# Reading a minibinder interface on ribonuclease VapC

The target, bacterial ribonuclease VapC: MIAEAFLDTNILLYACSAAPDDAEKKARATDLILTTRFALSSQVLQEFIANALRKPALGISESGIDATLELATHAPVKPVDLELIIRAVALRRRFQISHWDATIVAAAQALGCETLYSEDLSHGQDFEGLRVINPFL

The starting minibinder, 69 residues long: SYRARVRREADEIVARARATIADPDATPQEKNDMQVALVFFRAGRQEVFTQADVNLVRRLFNQLEAAKQ

Folding the sequences together gives this model.
């Protein structure tokens, strides 16, 4: 499987959200999922599940979790192993971002993605050939 | 075959989506669950989705937007 782009956790959260305030971002995230060859990581999936359970206002049901796991069977999913964590520590130090953001970047780089779709990282930032796009701007 | 099996699975989820769209008592949560399921199933299996299936995705999303207002 070849992936062009990596999806950060918020893309999945917005695509699944039933919250009325999220409708515009839900539409954009849904379009992105339907139109890109994307990749994910085990961290993204874990963060998605944790947020779905912790934030009932999002209205993400167990059905939404099941659908997301089924979607993930059709995409590359980078495991977070020790080698990736070591790379993330180096990225955190070099770029002065949070460790969790650095782990997302490390996973996208390891999969060879050219684009990272993220709301939380700086739009336009380049991580050694990986470019961040905030799709909600 | 793989394609035939996936088409049968698509037929099942499309039938559920049609029922949800037609149900005047379907809640916004039920519509959201159905929209997510249909979109995410489609995203992994686009080659078996017909144009009619694609139009159902759009119709369901439109019902969700209308309910917000």
């Amino acid at each position: 499987m070849i992936a062009e782009a990596f999806l950060d956790t918020n893309i999945l959260l917005y695509a699944c959200s039933a919250a009325p305030d999220d409708a515009e971002k839900k539409a954009r995230a849904t379009d992105l999922i339907l139109t890109t060859r994307f990749a994910l990581s085990s961290q993204v999936l874990q963060e998605f599940i944790a947020n779905a359970l912790r934030k009932p206002a999002l209205g993400i049901s167990e059905s939404g979790i099941d659908a997301t796991l089924e979607l993930a069977t059709h995409a590359p999913v980078k495991p977070v192993d020790l080698e990736l964590i070591i790379r993330a520590v180096a990225l955190r130090r070099r770029f002065q971002i949070s460790h969790w953001d650095a782990t997302i970047v490390a996973a996208a780089q390891a999969l060879g993605c050219e684009t990272l779709y993220s709301e939380d990282l700086s739009h336009g930032q380049d991580f050694e050939g990986l470019r961040v796009i905030n799709p909600f701007l | 075959s793989y394609r035939a099996r996936v088409r049968r699975e698509a037929d099942e989820i499309v039938a559920r989506a049609r029922a949800t769209i037609a149900d005047p008592d379907a809640t916004p949560q039920e519509k959201n669950d159905m929209q997510v399921a249909l979109v995410f199933f489609r995203a992994g299996r686009q080659e078996v989705f017909t144009q009619a299936d694609v139009n159902l995705v759009r119709r369901l999303f439109n019902q969700l937007e209308a309910a917000k207002q």

The site is mostly helical. On binder helix 2, F40 nestles among target A15, C16, I33, A67, T68 and L71, while V39 and R42 lean on target L34. Polar contacts flank this largely nonpolar patch, and binder helix 3 reaches target P20 and A27.

All structures and effects on binding here are computed, so they are plausible estimates rather than measurements. Each mutant is made from the parent, the best design so far. Residues belong to the binder unless marked as the target's.

## Mutant 1

Problem: Compare V39->L/F61->R/K68->P with the parent: which is predicted to bind more tightly?

Solution: The parent, by far. L39 adds contact with target I33 and R61 pairs with target D31, but P68 gives up lysine's hold on target P20, and Q46 loses its hydrogen bond to target L34. Proline may also fray helix 3, though no swap is tested alone.

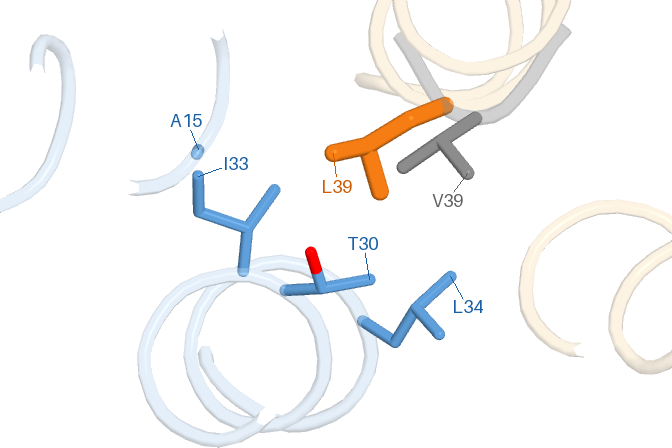
V39->L beside target A15, T30, I33 and L34, with the old side chain gray, the new one orange and target residues blue. Throughout, dashed lines are the polar contacts of just the one model drawn; the text goes by what most predictions agree on, which may be fewer bonds.

## Mutant 2

Problem: Judge N32->S/F40->W/L64->V: does predicted binding drop?

Solution: Yes, steeply, and the mutant cannot be placed reliably. In the parent, N32 hydrogen-bonds to target C16 and K26, F40 fills its pocket, and L64 grazes target K26. Serine may be too short to keep those bonds, and tryptophan demands more room.

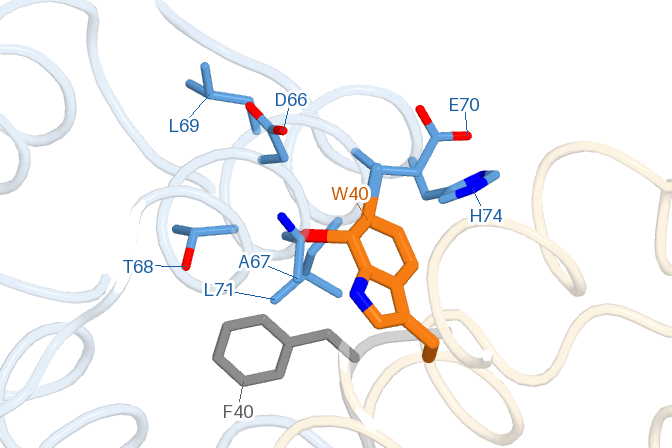
F40->W with target A67, T68, E70, L71 and H74.

## Mutant 3

Problem: True or false: relative to the parent, N32->Q/G44->E/R45->G is expected to favor binding.

Solution: False; it is strongly disfavored, and its position is uncertain. Besides lengthening N32, the swaps alter G44, whose backbone bonds to target H74, and delete the R45 side chain that pairs with target E70. Both polar flanks may suffer.

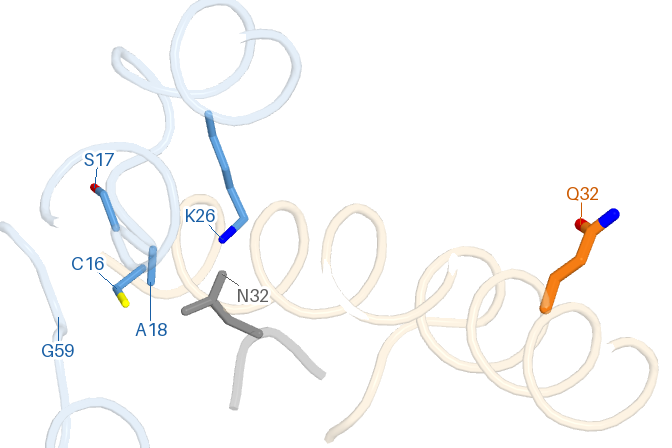
N32->Q, laid onto the parent's pose, with target C16, A18 and K26.

## Mutant 4

Problem: Does R7->L/Q46->R improve the modelled fit at the interface?

Solution: No, predicted binding is about unchanged, and the parent stays. Position 7 has no lasting target contact either way. R46 gives up glutamine's hydrogen bond to the target L34 backbone and sits near the like charge of target R37, apparently at little net cost.

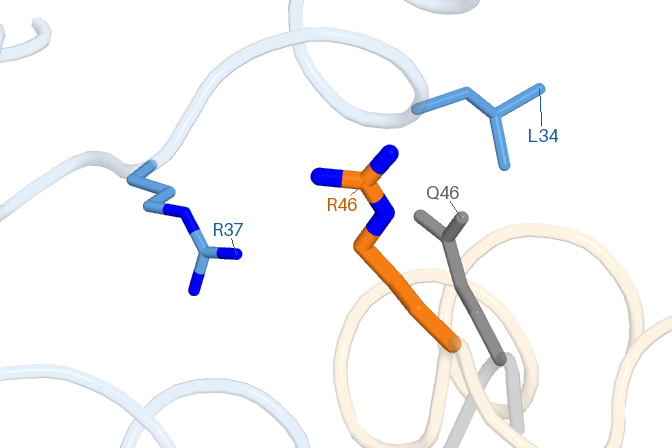
Q46->R with target L34 and R37.

## Mutant 5

Problem: Characterise the predicted effect of R42->K/A43->G on binding.

Solution: Unfavorable. K42 still rests on target L34, position 43 still only brushes target I33 and L71, and V39 even gains target I33. The contacts do not explain the loss; glycine's flexibility may loosen helix 2.

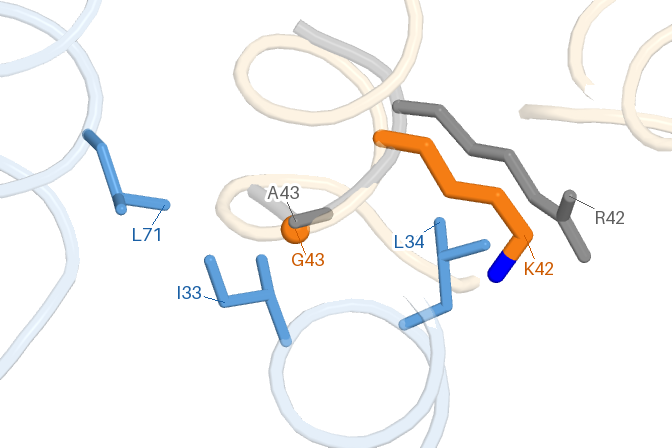
R42->K/A43->G with target I33, L34 and L71.

## Mutant 6

Problem: Which is expected to bind more tightly, Q35->R/V39->R/K68->R or the parent?

Solution: The parent, by a wide margin; the mutant finds no dependable placement. Q35 hydrogen-bonds to target K26, which arginine could repel, and R39 puts charge where valine meets target T30 and L34. R68 keeps the charge of the lysine beside target P20.

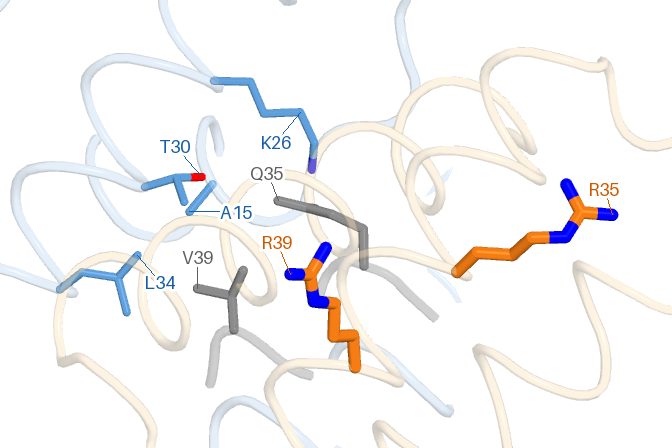
Q35->R/V39->R, laid onto the parent's pose, with target K26, T30 and L34.

## Mutant 7

Problem: Does computed binding fall with V39->I/R42->S?

Solution: Yes, sharply. I39 keeps valine's contacts with target T30 and L34, but short S42 hardly reaches that leucine. R45 also loses its salt bridge to target E70, and Q46 its hydrogen bond. Arginine's long hydrocarbon stem may give target L34 cover that serine cannot.

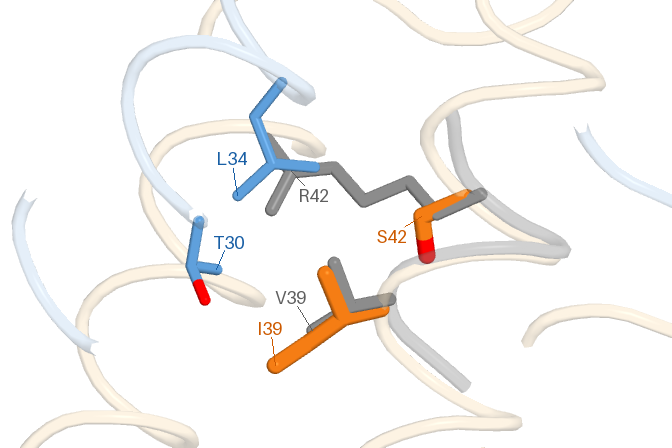
V39->I/R42->S with target T30 and L34.

## Mutant 8

Problem: True or false: Q29->M/F40->I/Q46->V favors predicted binding.

Solution: False; it fares far worse, with no trustworthy bound arrangement. Methionine and valine cannot replace the glutamines' hydrogen bonds to the target backbone at G59 and L34, and isoleucine probably fills the pocket less fully than an aromatic ring.

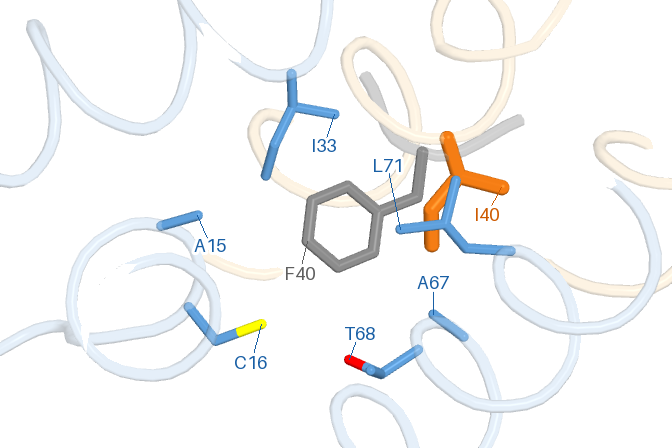
F40->I with target A15, C16, I33, A67, T68 and L71.

## Mutant 9

Problem: Does Q29->V/Q35->T/R45->K make the interface more complementary?

Solution: No, predicted binding worsens greatly, and the new contacts are uncertain. The original side chains reach target G59, K26 and E70, respectively. Each replacement is shorter, and valine and threonine, which branch near the backbone, may also suit helix 2 poorly.

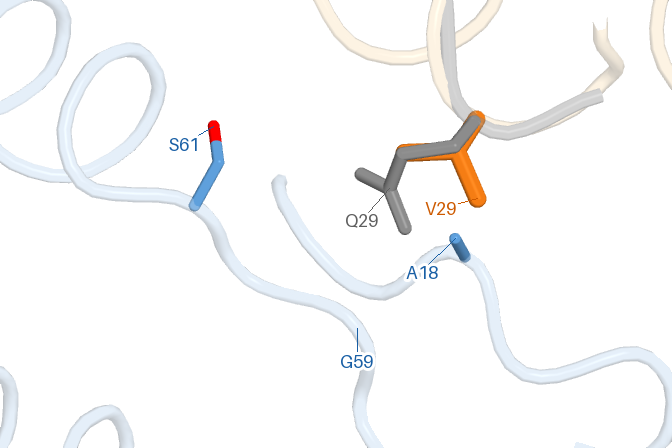
Q29->V with target A18, G59 and S61.

## Mutant 10

Problem: How is Q29->R/V36->R/F40->L expected to affect binding?

Solution: Very unfavorably, leaving the complex ill-defined. Small V36 sits against target C16, where a long, charged arginine probably fits badly. Losing the F40 ring and disturbing the Q29 bond to target G59 could also contribute.

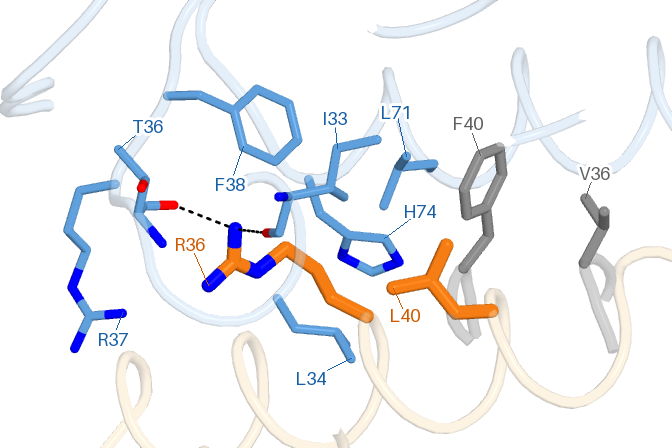
V36->R/F40->L with target I33, L34, F38, L71 and H74.

## Mutant 11

Problem: Set N32->Y/Q35->Y/A43->F against the parent: which has the tighter predicted binding?

Solution: The parent, by far; no convincing placement emerges for the mutant. Bulky rings replace the amides that bond to target K26 and the small alanine near target I33, L34 and L71. Crowding is a plausible cause.

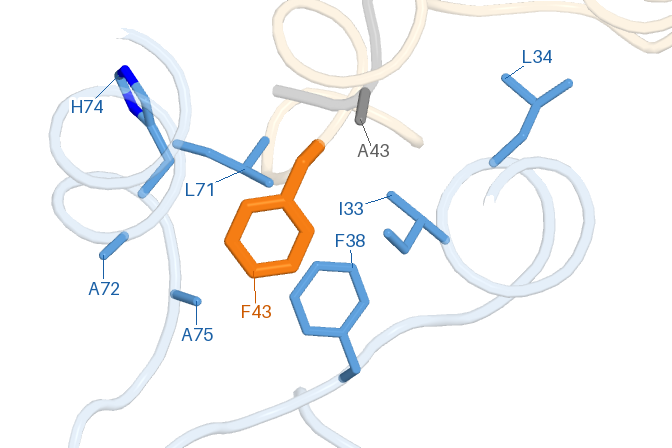
A43->F with target I33, L34, F38, L71 and H74.

## Mutant 12

Problem: Judge R42->Q/Q46->R/K68->Y: does predicted binding drop?

Solution: No, it climbs greatly, and this mutant becomes the parent. Q42 stays on target L34, where V57 joins it, and the hydrogen bond from position 46 shifts along the target backbone from L34 to T36. Y68 trades lysine's bond to target P20 for light contact with target S17 through P20 and K26.

Shedding positive charge at 42 and 68 may suit a surface bearing target K26 and R37. No swap can take sole credit, and Q46->R brings no gain in mutant 4.

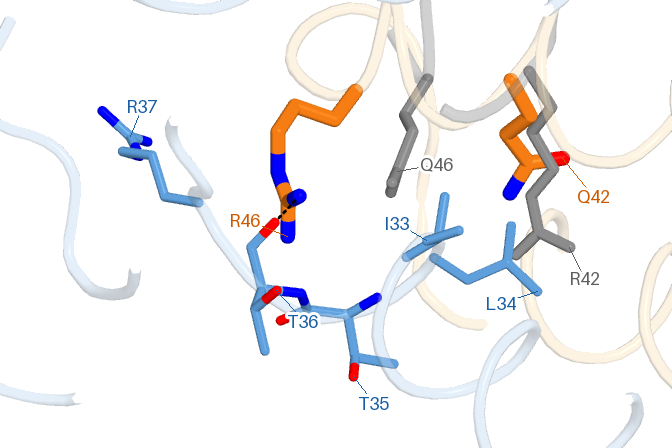
R42->Q/Q46->R with target L34, T35, T36 and R37.

## Mutant 13

Problem: True or false: relative to the new parent, I21->L/R45->H/R58->Q is expected to favor binding.

Solution: False; the two look equivalent, so the parent stays. Position 21 remains off the interface, and H45 still lies against target H74. The salt bridges from R45 to target E70 and R58 to target D31 vanish, along with some V57 and F61 contact, suggesting that neither bridge is essential.

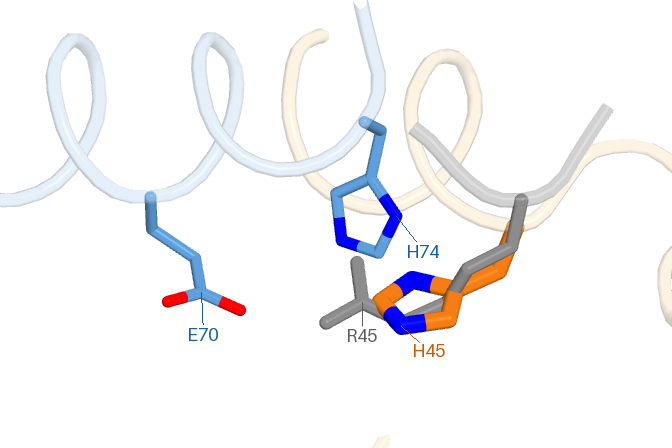
R45->H with target E70 and H74.

## Mutant 14

Problem: Does D11->E/L56->Q improve the match to the target?

Solution: No, predicted binding is far worse. Neither position holds the target before or after, yet V57 lets go of target L34, and F61 of target K26 and A27. Replacing nonpolar L56 may unsettle helix 3 within the binder's own fold.

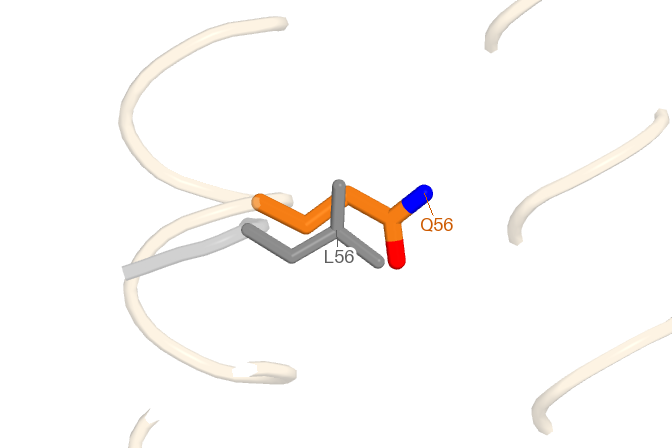
L56->Q, with no target residue near enough to draw.

## Mutant 15

Problem: Characterise the computed effect of F40->W/Q42->F/V57->D.

Solution: Unfavorable: predicted binding suffers. W40 keeps the pocket contacts and adds a hydrogen bond to target T68. However, F42 only skims target L34, R46 loses target T36, and D57 sets a charge against target L34. That last mismatch is a plausible but unproven cause.

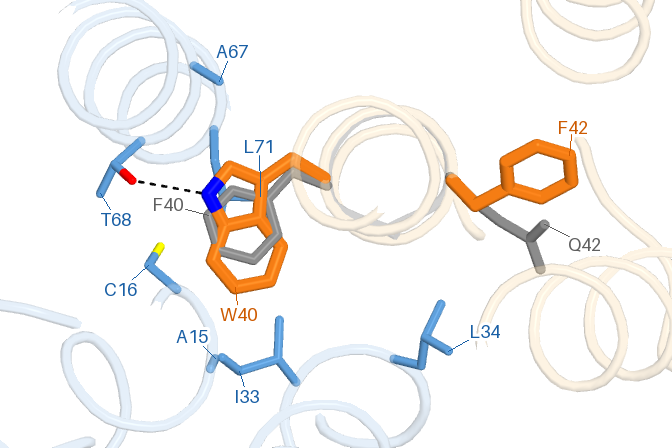
F40->W/Q42->F with target C16, I33, L34, T68 and L71.

## Mutant 16

Problem: Between A37->D/R58->Q and the parent, which is modelled as binding more tightly?

Solution: The parent, by a long way. D37 brushes target A67, which alanine does not steadily reach. Q58 loses the bridge to target D31, and V57 and F61 shed contacts. Since mutant 13 tolerates R58->Q, suspicion falls on the new charge beside the nonpolar pocket.

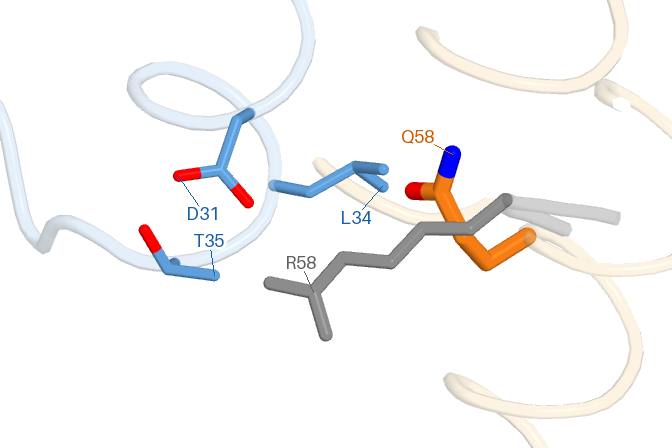
R58->Q with target D31, L34 and T35.

## Mutant 17

Problem: Is binding expected to drop with A43->L/R45->K/R58->E?

Solution: Yes, heavily. L43 extends beyond target I33 to target L34 and L71, while K45 keeps target E70 but leaves target H74. E58 cannot pair with target D31, and R46, V57 and F61 lose contacts. Repulsion at 58 or wedging at 43 could be responsible.

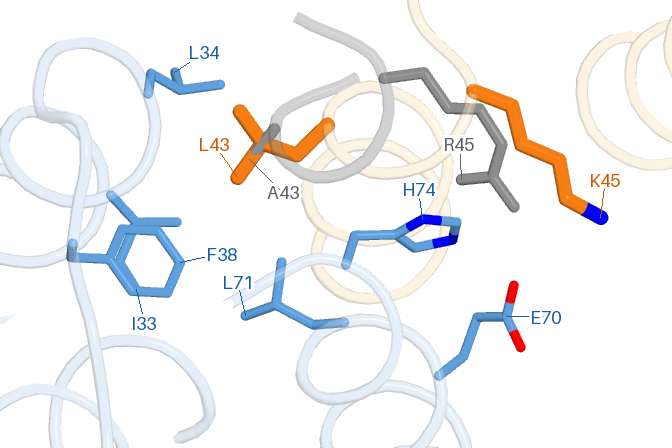
A43->L/R45->K with target I33, L34, E70, L71 and H74.

## Mutant 18

Problem: True or false: the predictions favor Q42->N/R46->N over the parent.

Solution: False; computed binding weakens. N42 still meets target L34, but N46 loses the bond to target T36, perhaps for lack of reach. Contacts made by G44, V57 and R58 also go, and new hydrogen bonds from Q35 and Y68 apparently fail to compensate.

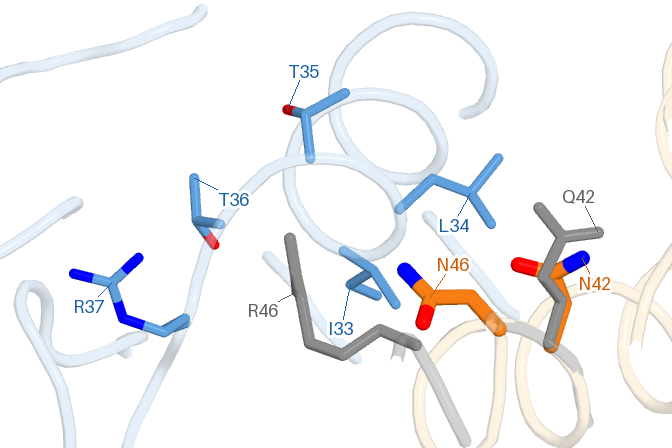
Q42->N/R46->N with target L34, T35, T36 and R37.

## Mutant 19

Problem: Does Q42->F/V54->I improve complementarity at the interface?

Solution: Yes, predicted binding improves, and both swaps are kept. I54 reaches target L34, which valine does not steadily touch, and A43 joins it there. F42 only skims that leucine, and R46 loses its bond to target T36. Extra nonpolar cover from I54 may explain the gain, though the swaps are not separated.

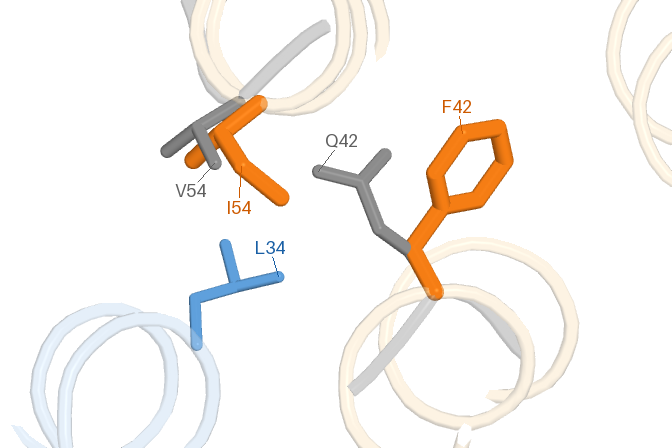
Q42->F/V54->I with target L34.

## What this target wants

The best design is mutant 19, which carries R42->F/Q46->R/V54->I/K68->Y and is predicted to bind far better than the start, with a confidently modelled interface.

Its sequence: SYRARVRREADEIVARARATIADPDATPQEKNDMQVALVFFFAGRREVFTQADINLVRRLFNQLEAAYQ

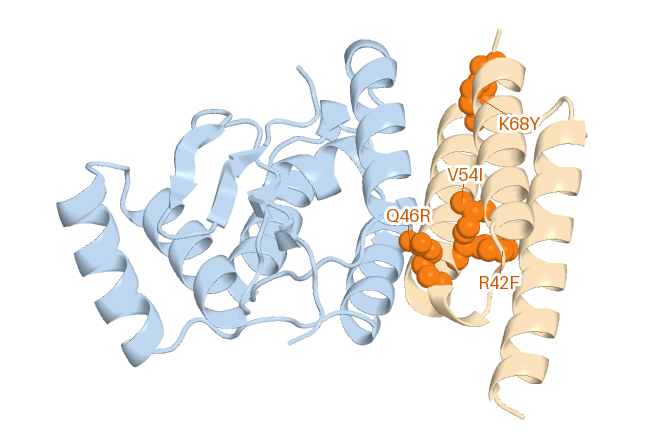
The final complex, with the target pale blue, the binder pale orange and side chains that differ from the start as orange spheres.

The predictions favor a nonpolar core: aromatic F40 in the pocket between target C16, I33 and L71, with compact V36, V39 and A43 nearby. They also favor surrounding target L34, as I54, V57 and the long R46 do. Glutamine or phenylalanine at 42 and tyrosine at 68 accompany the gains, though always alongside other swaps.

Around the core, the favored design keeps polar side chains: Q29, N32 and D33 hydrogen-bond to the target around G59, C16 and S61. At the other edge, G44 and R45 meet target H74. The salt bridges from R45 and R58 look dispensable.

Since swaps come in groups, the warnings are inferences. The predictions favor avoiding charge at 36, 37, 39 and 57, glycine or bulk at 43, aliphatic replacements for F40, short polar residues at 42 and 46, and a polar substitute for L56, which may support the interface from within the binder.